# Fitting a minibinder to a bacterial pyrophosphokinase

The site poses a problem of mixed chemistry: a binder must cover a surface, made mostly of loops, where leucines and prolines lie among histidines, charged side chains and exposed backbone. It belongs to bacterial 2-amino-4-hydroxy-6-hydroxymethyldihydropteridine pyrophosphokinase, an enzyme of folate synthesis.

Target sequence: MERVFISAGSNLGDRQANLERALVTLDMKGVLLKKRSSLFETEPVGFRDQPWFLNMAVEVETYMPALDLLKVCHEIENAHGRVRTFRGAPRSLDLDILFYGDRVIHTDGLRIPHPRLTERRFVLEPLAEIAPEFVHPLLGESVRRLLEVCPDIAVVRPFNRGDVPR

Starting minibinder, 73 residues long: MDAAYEYRMDFLRRFIRLIRRGRDKVAGVAARLLRRARRRGYGHSPEFRELRREFKRLFKARGNPPLLRVLRR

Predicted starting complex, target first:
Amino acid sequence: MERVFISAGSNLGDRQANLERALVTLDMKGVLLKKRSSLFETEPVGFRDQPWFLNMAVEVETYMPALDLLKVCHEIENAHGRVRTFRGAPRSLDLDILFYGDRVIHTDGLRIPHPRLTERRFVLEPLAEIAPEFVHPLLGESVRRLLEVCPDIAVVRPFNRGDVPR
Amino acid sequence: MDAAYEYRMDFLRRFIRLIRRGRDKVAGVAARLLRRARRRGYGHSPEFRELRREFKRLFKARGNPPLLRVLRR
């Protein structure tokens, strides 16, 4: 089995429900959930009028080859509400493969480790919560170190589902 | 085609761009990546040599001897 890290995000609809359903679907497809981060509420980059994201990171295990896992991620994203009204709309679900074991994959349509994770605080904060000592196989730096030096200043804050006073 | 080479060059280009824009926190990561890439035999690549030269130029002007020592040889 390969140890895999996935970033999940949503800024449309019931953001938390979208994320939870995605995790259930991954499990049903044989992608075994090992750890999950807390939810984080994150500031959208660039376009200020779109809703804030919920983001999380998960550690999973799978026998699935990396390209097949990518296909499953795309299938789940498509099932979660392709809004047919316009291109570039907020998305009900994003799934990104961050790491697939210690492998470096650079093929048509798949880049692992994810090339942008070092510049995305909304990826690194949740990931550092569950795997701070995981070493980036190409850079030789821990996730904790990558978070410490991350150039992204966008707001990332804990989201507590049970902390809402009624 | 060496996938790891292309990927390392992509990271180096991005880190140097950040450093040029004043985002120096990544400098240690960039220096260690330069060293690792050189140890893997990429020192003969014109692109690698140019990126290493640019990195050295950026930190000679800023006076960061420990960082430049990572690149020694």

Every structure and every verdict on binding here is computed rather than measured. Each variant is made from, and compared with, the best design so far, called the current lead. All substitutions are in the binder, and residues numbered above 100 always belong to the target.

## 1. Position 32

Q: Does tryptophan in place of Arg32, in helix 2, give the target a stronger predicted partner than the starting design?

A: No, a far weaker one is predicted. Arg32 forms a salt bridge with target Glu141, despite lying near the like charge of Arg145. With tryptophan, no reliable binding arrangement emerges, possibly because a neutral ring cannot replace that charge pair.

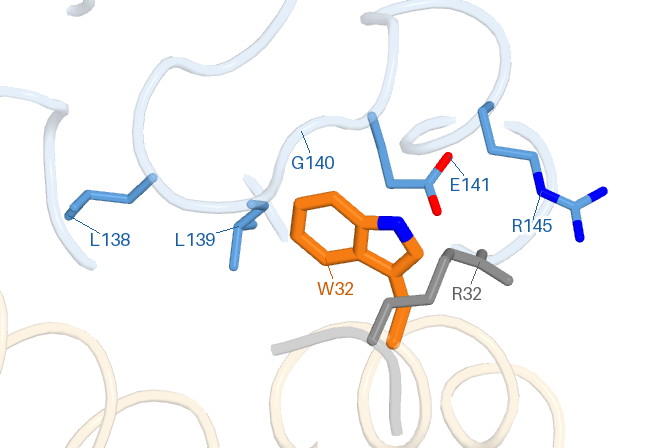
Tryptophan (orange) in place of Arg32 (gray), with target Leu138, Leu139, Gly140, Glu141 and Arg145 in blue. Throughout, dashed lines are the polar contacts of just the one model drawn; the text counts only contacts that most of the models share.

## 2. Position 32

Q: Would the variant with histidine in place of Arg32 bind more weakly than the current lead, or more strongly?

A: More weakly, by prediction. Histidine, shorter and usually neutral, only grazes target Glu141. Binder Tyr7 gains contacts with Arg111 and Ile112, and binder Asp10 pairs with Arg111, but these apparently do not repay the lost salt bridge.

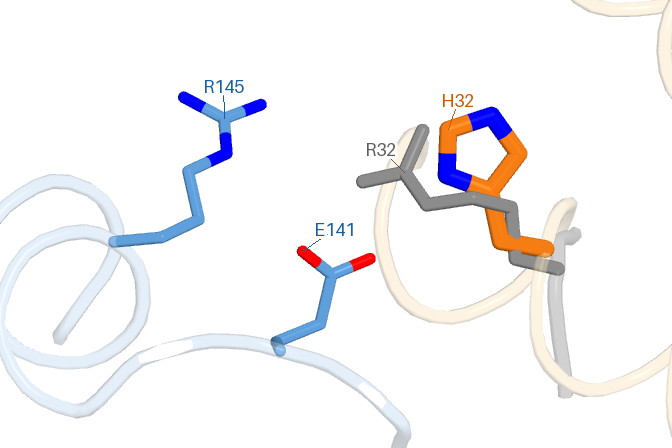
Histidine in place of Arg32, with target Glu141 and Arg145.

## 3. Position 25

Q: Does tryptophan in place of Lys25, in helix 2, compromise binding relative to the current lead?

A: Yes, predicted binding suffers badly. Lysine rests against target Val149, whereas the tryptophan variant cannot be placed with confidence. A broad, rigid ring may not fit where a slender chain does.

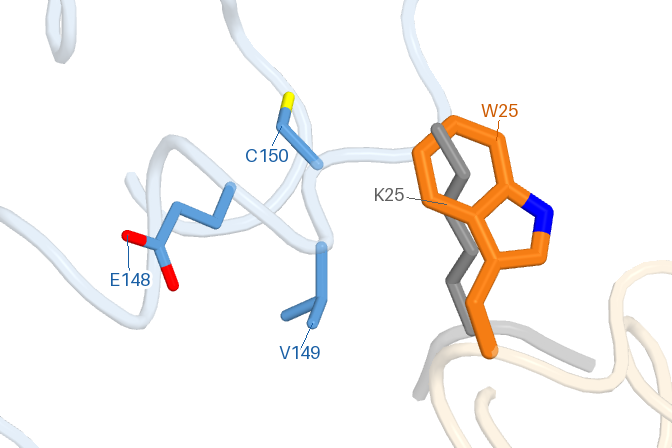
Tryptophan in place of Lys25, with target Glu148, Val149 and Cys150.

## 4. Position 29

Q: Does asparagine in place of Val29, in helix 2, make a stronger partner for the target?

A: No, it is expected to make a much weaker one. Valine lies against target Glu141, and with asparagine no convincing complex forms. The two are similar in size, so asparagine's polarity or its poorer fit to a helix may be responsible.

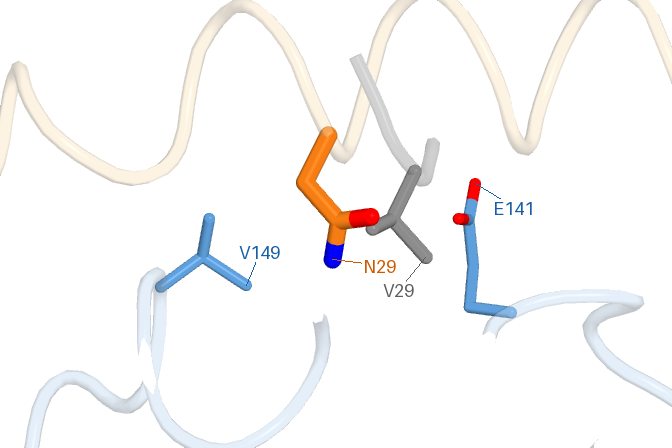
Asparagine in place of Val29, with target Glu141 and Val149.

## 5. Position 4

Q: Would valine in place of Ala4, in helix 1, weaken or strengthen binding?

A: Strengthen it, according to the prediction. Alanine hardly reaches target Leu138, while valine settles against Val104. Its extra methyl groups probably bury more nonpolar surface. This variant becomes the current lead.

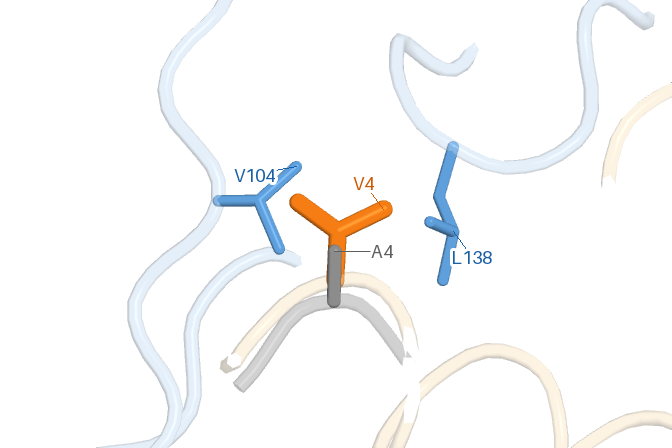
Valine in place of Ala4, with target Val104 and Leu138.

## 6. Position 29

Q: Does tryptophan in place of Val29 compromise binding?

A: Yes, the computed loss is large. Valine's contact with target Glu141 gives way to a complex too uncertain to interpret. Since asparagine also fares badly, this position seems to need a side chain that is both compact and nonpolar.

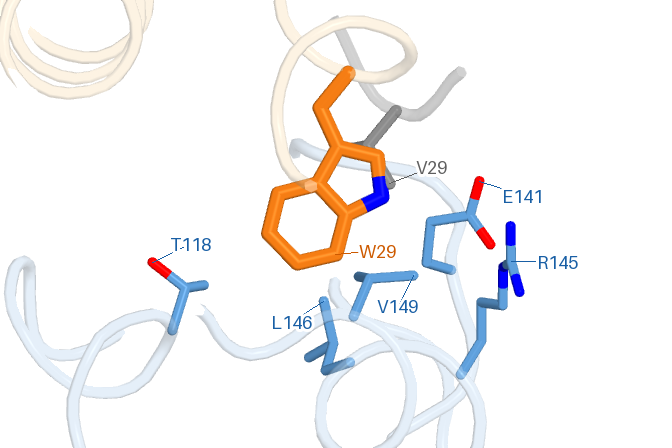
Tryptophan in place of Val29, with target Thr118, Glu141, Arg145, Leu146 and Val149.

## 7. Position 11

Q: Does glutamine in place of Phe11, in helix 1, give the target a stronger partner than the current lead?

A: Yes, a stronger one is predicted. Phenylalanine lies against target Pro115, His136, Leu138 and Leu139. Glutamine keeps the Leu139 contact and hydrogen-bonds to Thr118 and the Pro115 backbone, plausibly satisfying polar groups that a phenyl ring can only cover.

Nearby, binder Tyr7 trades its hydrogen bond to the Pro113 backbone for bonds to His136 and the His114 backbone, and leaves His106. Binder Val4 gains contact with Leu138 as Arg8 loses it. Gln11 is carried forward with Val4.

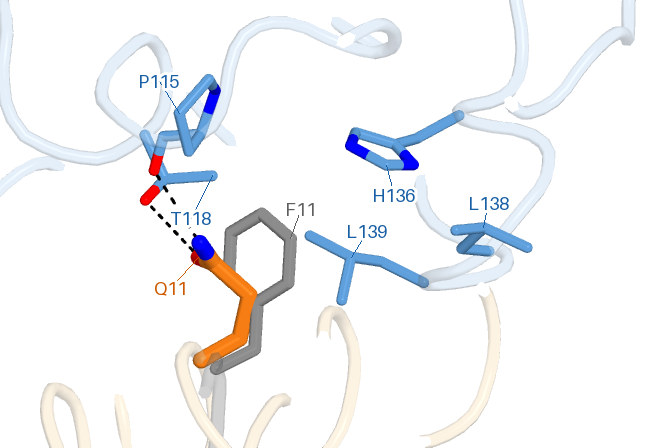
Glutamine in place of Phe11, with target Pro115, Thr118, His136, Leu138 and Leu139.

## 8. Position 3

Q: Would the variant with threonine in place of Ala3, in helix 1, bind more weakly or more strongly?

A: Far more weakly, as modelled. Threonine keeps alanine's contact with target His106 and adds Val104, but binder Tyr7 loses its hydrogen bond to the His114 backbone. The branched side chain may nudge the helix, though the contacts hardly explain so large a drop.

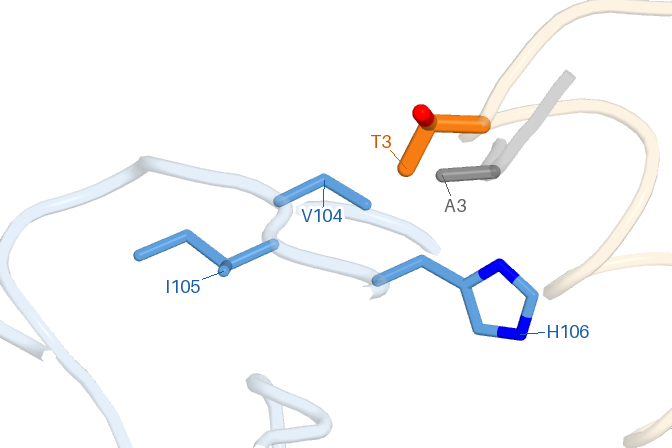
Threonine in place of Ala3, with target Val104, Ile105 and His106.

## 9. Position 23

Q: Does histidine in place of Arg23, in the loop between helices 1 and 2, compromise binding?

A: No, it is a predicted improvement. Arginine hydrogen-bonds to the backbone of target Pro151, while histidine rests against that proline. A compact ring may suit this surface better than a long, charged chain. His23 joins the current lead.

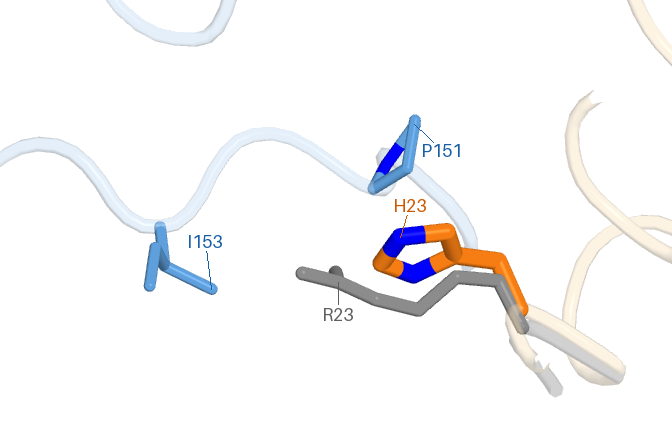
Histidine in place of Arg23, with target Pro151 and Ile153.

## 10. Positions 6, 7 and 32

Q: Do glutamine in place of Glu6 and arginine in place of Tyr7, both in helix 1, plus glutamine in place of Arg32, make a stronger partner?

A: No, a far weaker one is predicted, and it sits differently on the target. Position 6 loses its faint touch on His106. Tyr7's packing and hydrogen bonds around Pro115 and His136 disappear, and Arg7 instead forms a salt bridge with target Asp27. Gln32 lacks the Glu141 salt bridge and merely brushes target Met28. No single substitution can be assigned the blame.

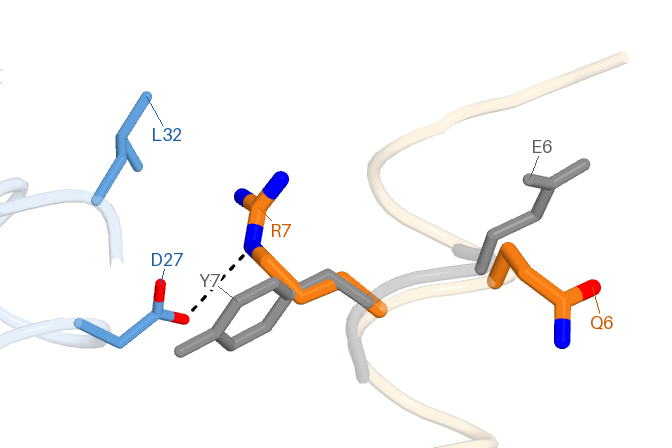
Arginine in place of Tyr7 and glutamine in place of Glu6, with the old binder overlaid on the new pose and target Asp27 and Leu32 drawn.

## 11. Position 23

Q: Would lysine in place of His23 weaken or strengthen the current lead's binding?

A: Weaken it, the prediction says. Both side chains lie against target Pro151, and binder Val26 shifts from Val149 to Pro151. These contacts leave the cause unclear, but histidine now outperforms both of the long, positively charged residues tried here.

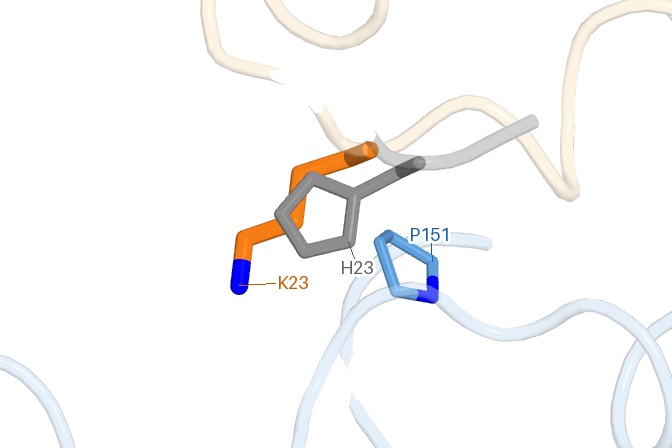
Lysine in place of His23, with target Pro151.

## 12. Positions 3, 8 and 65

Q: Do proline in place of Ala3, methionine in place of Arg8 and arginine in place of Pro65 together compromise binding?

A: No, computed binding improves. In helix 1, Pro3 only skims target Val104 and His106, as alanine does in the current lead, and Met8 exchanges arginine's hydrogen bond to the Leu138 backbone for a glancing contact. Position 65, in helix 4, has no lasting contact before or after.

The gains appear elsewhere: binder Met1 meets His106, and binder Arg36 reaches Leu139 and hydrogen-bonds to the Leu138 backbone. The binder may seat itself better, but the credit cannot be divided. All three substitutions are carried forward.

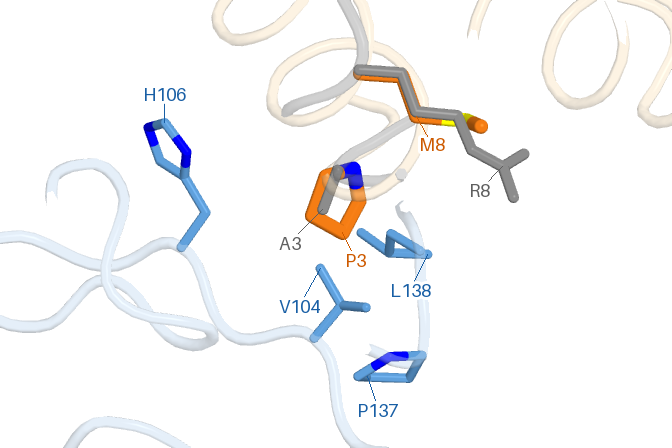
Proline in place of Ala3 and methionine in place of Arg8, with target Val104, His106, Pro137 and Leu138.

## 13. Position 25

Q: Does leucine in place of Lys25 give the target a stronger partner?

A: No, an equivalent one is predicted. Leucine rests on target Val149 just as lysine does, suggesting that the positive charge contributes little. The current lead keeps Lys25.

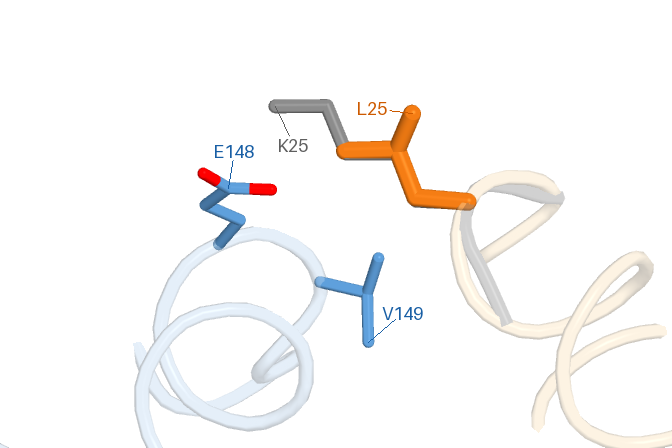
Leucine in place of Lys25, with target Glu148 and Val149.

## 14. Position 11

Q: Would the variant with isoleucine in place of Gln11 bind more weakly or more strongly?

A: Weaker binding is expected. Isoleucine retains the contact with target Leu139 but cannot hydrogen-bond to the Pro115 backbone. In the binder, Tyr7 loses its bond to His136, Met1 leaves His106 and Val4 leaves Leu138. New contacts (Tyr7 with His106, Met8 with Leu138 and an Asp10 salt bridge to Arg111) apparently fall short. As with phenylalanine, nonpolar packing seems a poor substitute for glutamine's hydrogen bonding.

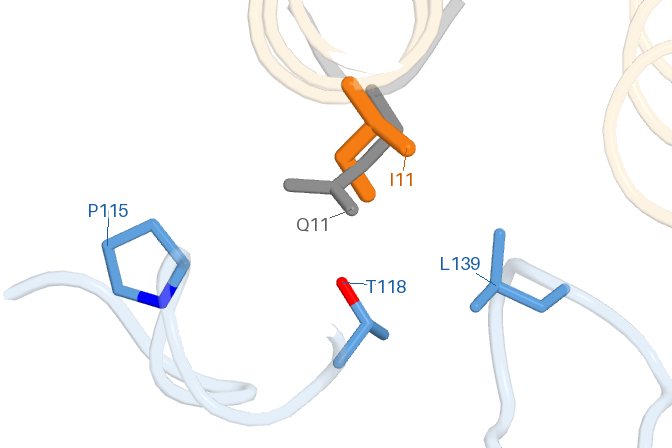
Isoleucine in place of Gln11, with target Pro115, Thr118 and Leu139.

## 15. Position 29

Q: Does arginine in place of Val29 compromise binding relative to the current lead?

A: Yes, severely so in the prediction. Arginine keeps the contact with target Glu141, adds a salt bridge to it and reaches Leu139. Yet binder Tyr7 loses Pro115 and its bond to the His114 backbone while picking up Val104 and Ile112. Binder Met1 also leaves His106, and Met8 meets Leu138. Making room for the long side chain probably disturbs helix 1, at a cost greater than the salt bridge is worth.

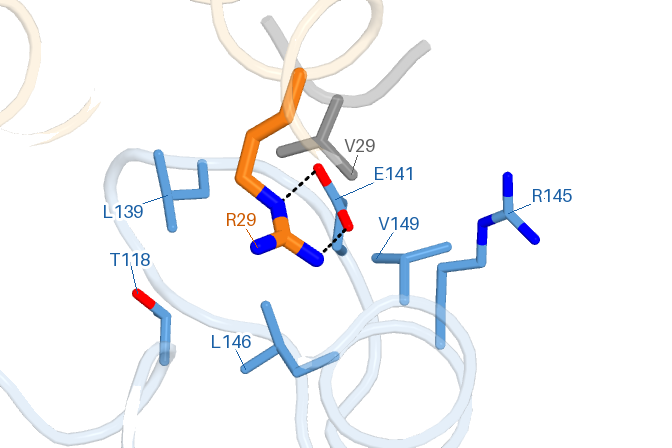
Arginine in place of Val29, with target Thr118, Leu139, Glu141, Arg145, Leu146 and Val149.

## 16. Position 25

Q: Does asparagine in place of Lys25 make a stronger partner than the current lead?

A: No, the two are modelled as about equal. Asparagine still touches target Val149, although binder Phe15 loses contact with Thr118. Charged, nonpolar and polar residues all serve here, which points to bulk as tryptophan's problem. Lys25 stays.

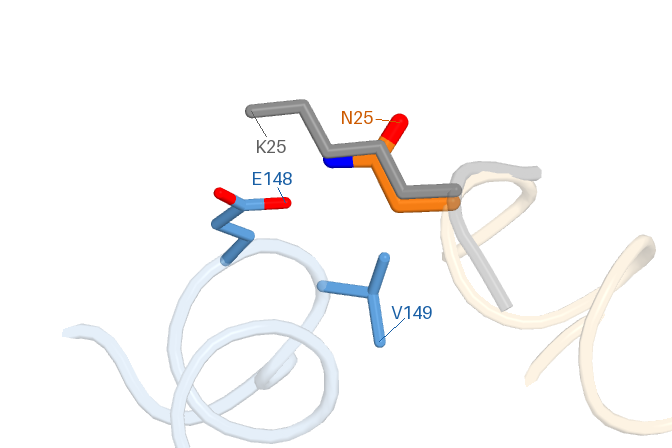
Asparagine in place of Lys25, with target Glu148 and Val149.

## 17. Position 26

Q: Would methionine in place of Val26, in helix 2, weaken or strengthen binding?

A: Probably neither, as predicted binding is roughly equal. Both residues lie against target Val149, and the longer chain finds no additional partner. The current lead keeps Val26.

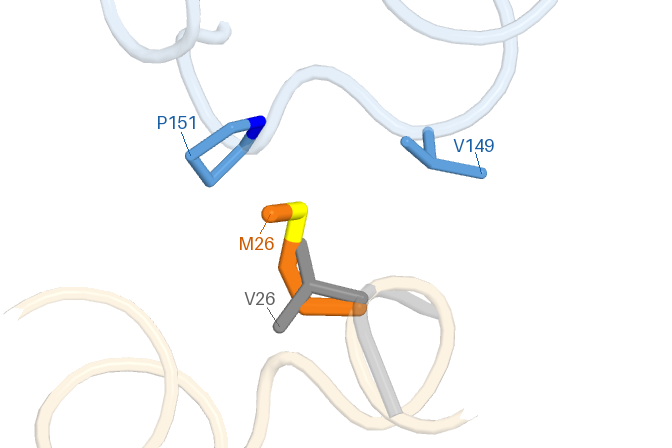
Methionine in place of Val26, with target Val149 and Pro151.

## 18. Positions 7, 11 and 36

Q: Do leucine in place of Tyr7, tryptophan in place of Gln11 and glutamine in place of Arg36 together compromise binding?

A: Yes, predicted binding falls sharply. Leu7 touches target His106 and Leu138 but lacks tyrosine's hydrogen bonds. Trp11 spreads over Pro113, Pro115, His136, Leu138 and Leu139, and bonds to Thr118 instead of the Pro115 backbone. In helix 2, Gln36 bonds to the Leu139 backbone, giving up arginine's bond to Leu138 and its packing against Leu139 and Gly140.

Elsewhere in the binder, Pro3 gains His106, Met8 takes over from Val4 on Leu138, and Arg32 meets Gly140 and moves clear of Arg145. The new packing apparently cannot replace the old network, though the three effects cannot be separated.

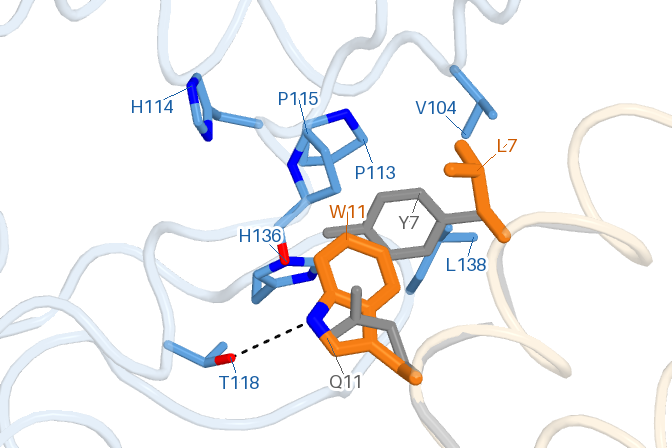
Leucine in place of Tyr7 and tryptophan in place of Gln11, with target Val104, Pro113, His114, Pro115, Thr118, His136 and Leu138.

## The resulting design

The best design is variant 12, predicted to bind far better than the start. It carries Pro3, Val4, Met8, Gln11, His23 and Arg65.

Final sequence: MDPVYEYMMDQLRRFIRLIRRGHDKVAGVAARLLRRARRRGYGHSPEFRELRREFKRLFKARGNRPLLRVLRR

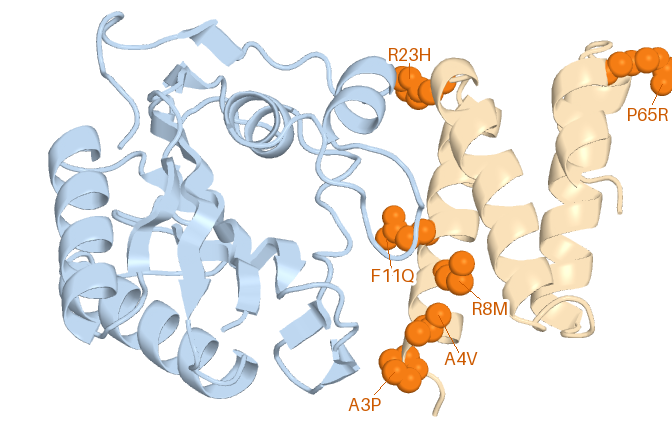
The final complex, with the target pale blue, the binder pale orange and side chains that differ from the start as orange spheres.

## What this target wants from a binder

Along helix 1, the predictions favor packing combined with hydrogen bonds to the target's loops. Valine at position 4 covers Val104 and Leu138. Glutamine at position 11 bonds to the Pro115 backbone and outperforms both phenylalanine and isoleucine. Tyr7 appears central, bonding to His136 and the His114 backbone, although it is never substituted alone. Binder Phe15 and Leu18 extend the packing toward Pro151, where histidine is the favored residue at position 23.

Along helix 2, the predictions favor compact, nonpolar valine at position 29 and arginine at position 32, both facing target Glu141, while binder Leu33 and Arg36 hold the loop around Leu139. The positions facing Val149 are more forgiving: 25 accepts lysine, leucine or asparagine, and 26 accepts valine or methionine.

The predictions argue against tryptophan at positions 25, 29 and 32, asparagine or arginine at 29, histidine at 32, threonine at 3, and long, positively charged chains at 23. They also discourage judging a substitution by its own new contacts, since several variants that gain contacts locally disturb Tyr7's hydrogen bonds and are predicted to bind worse.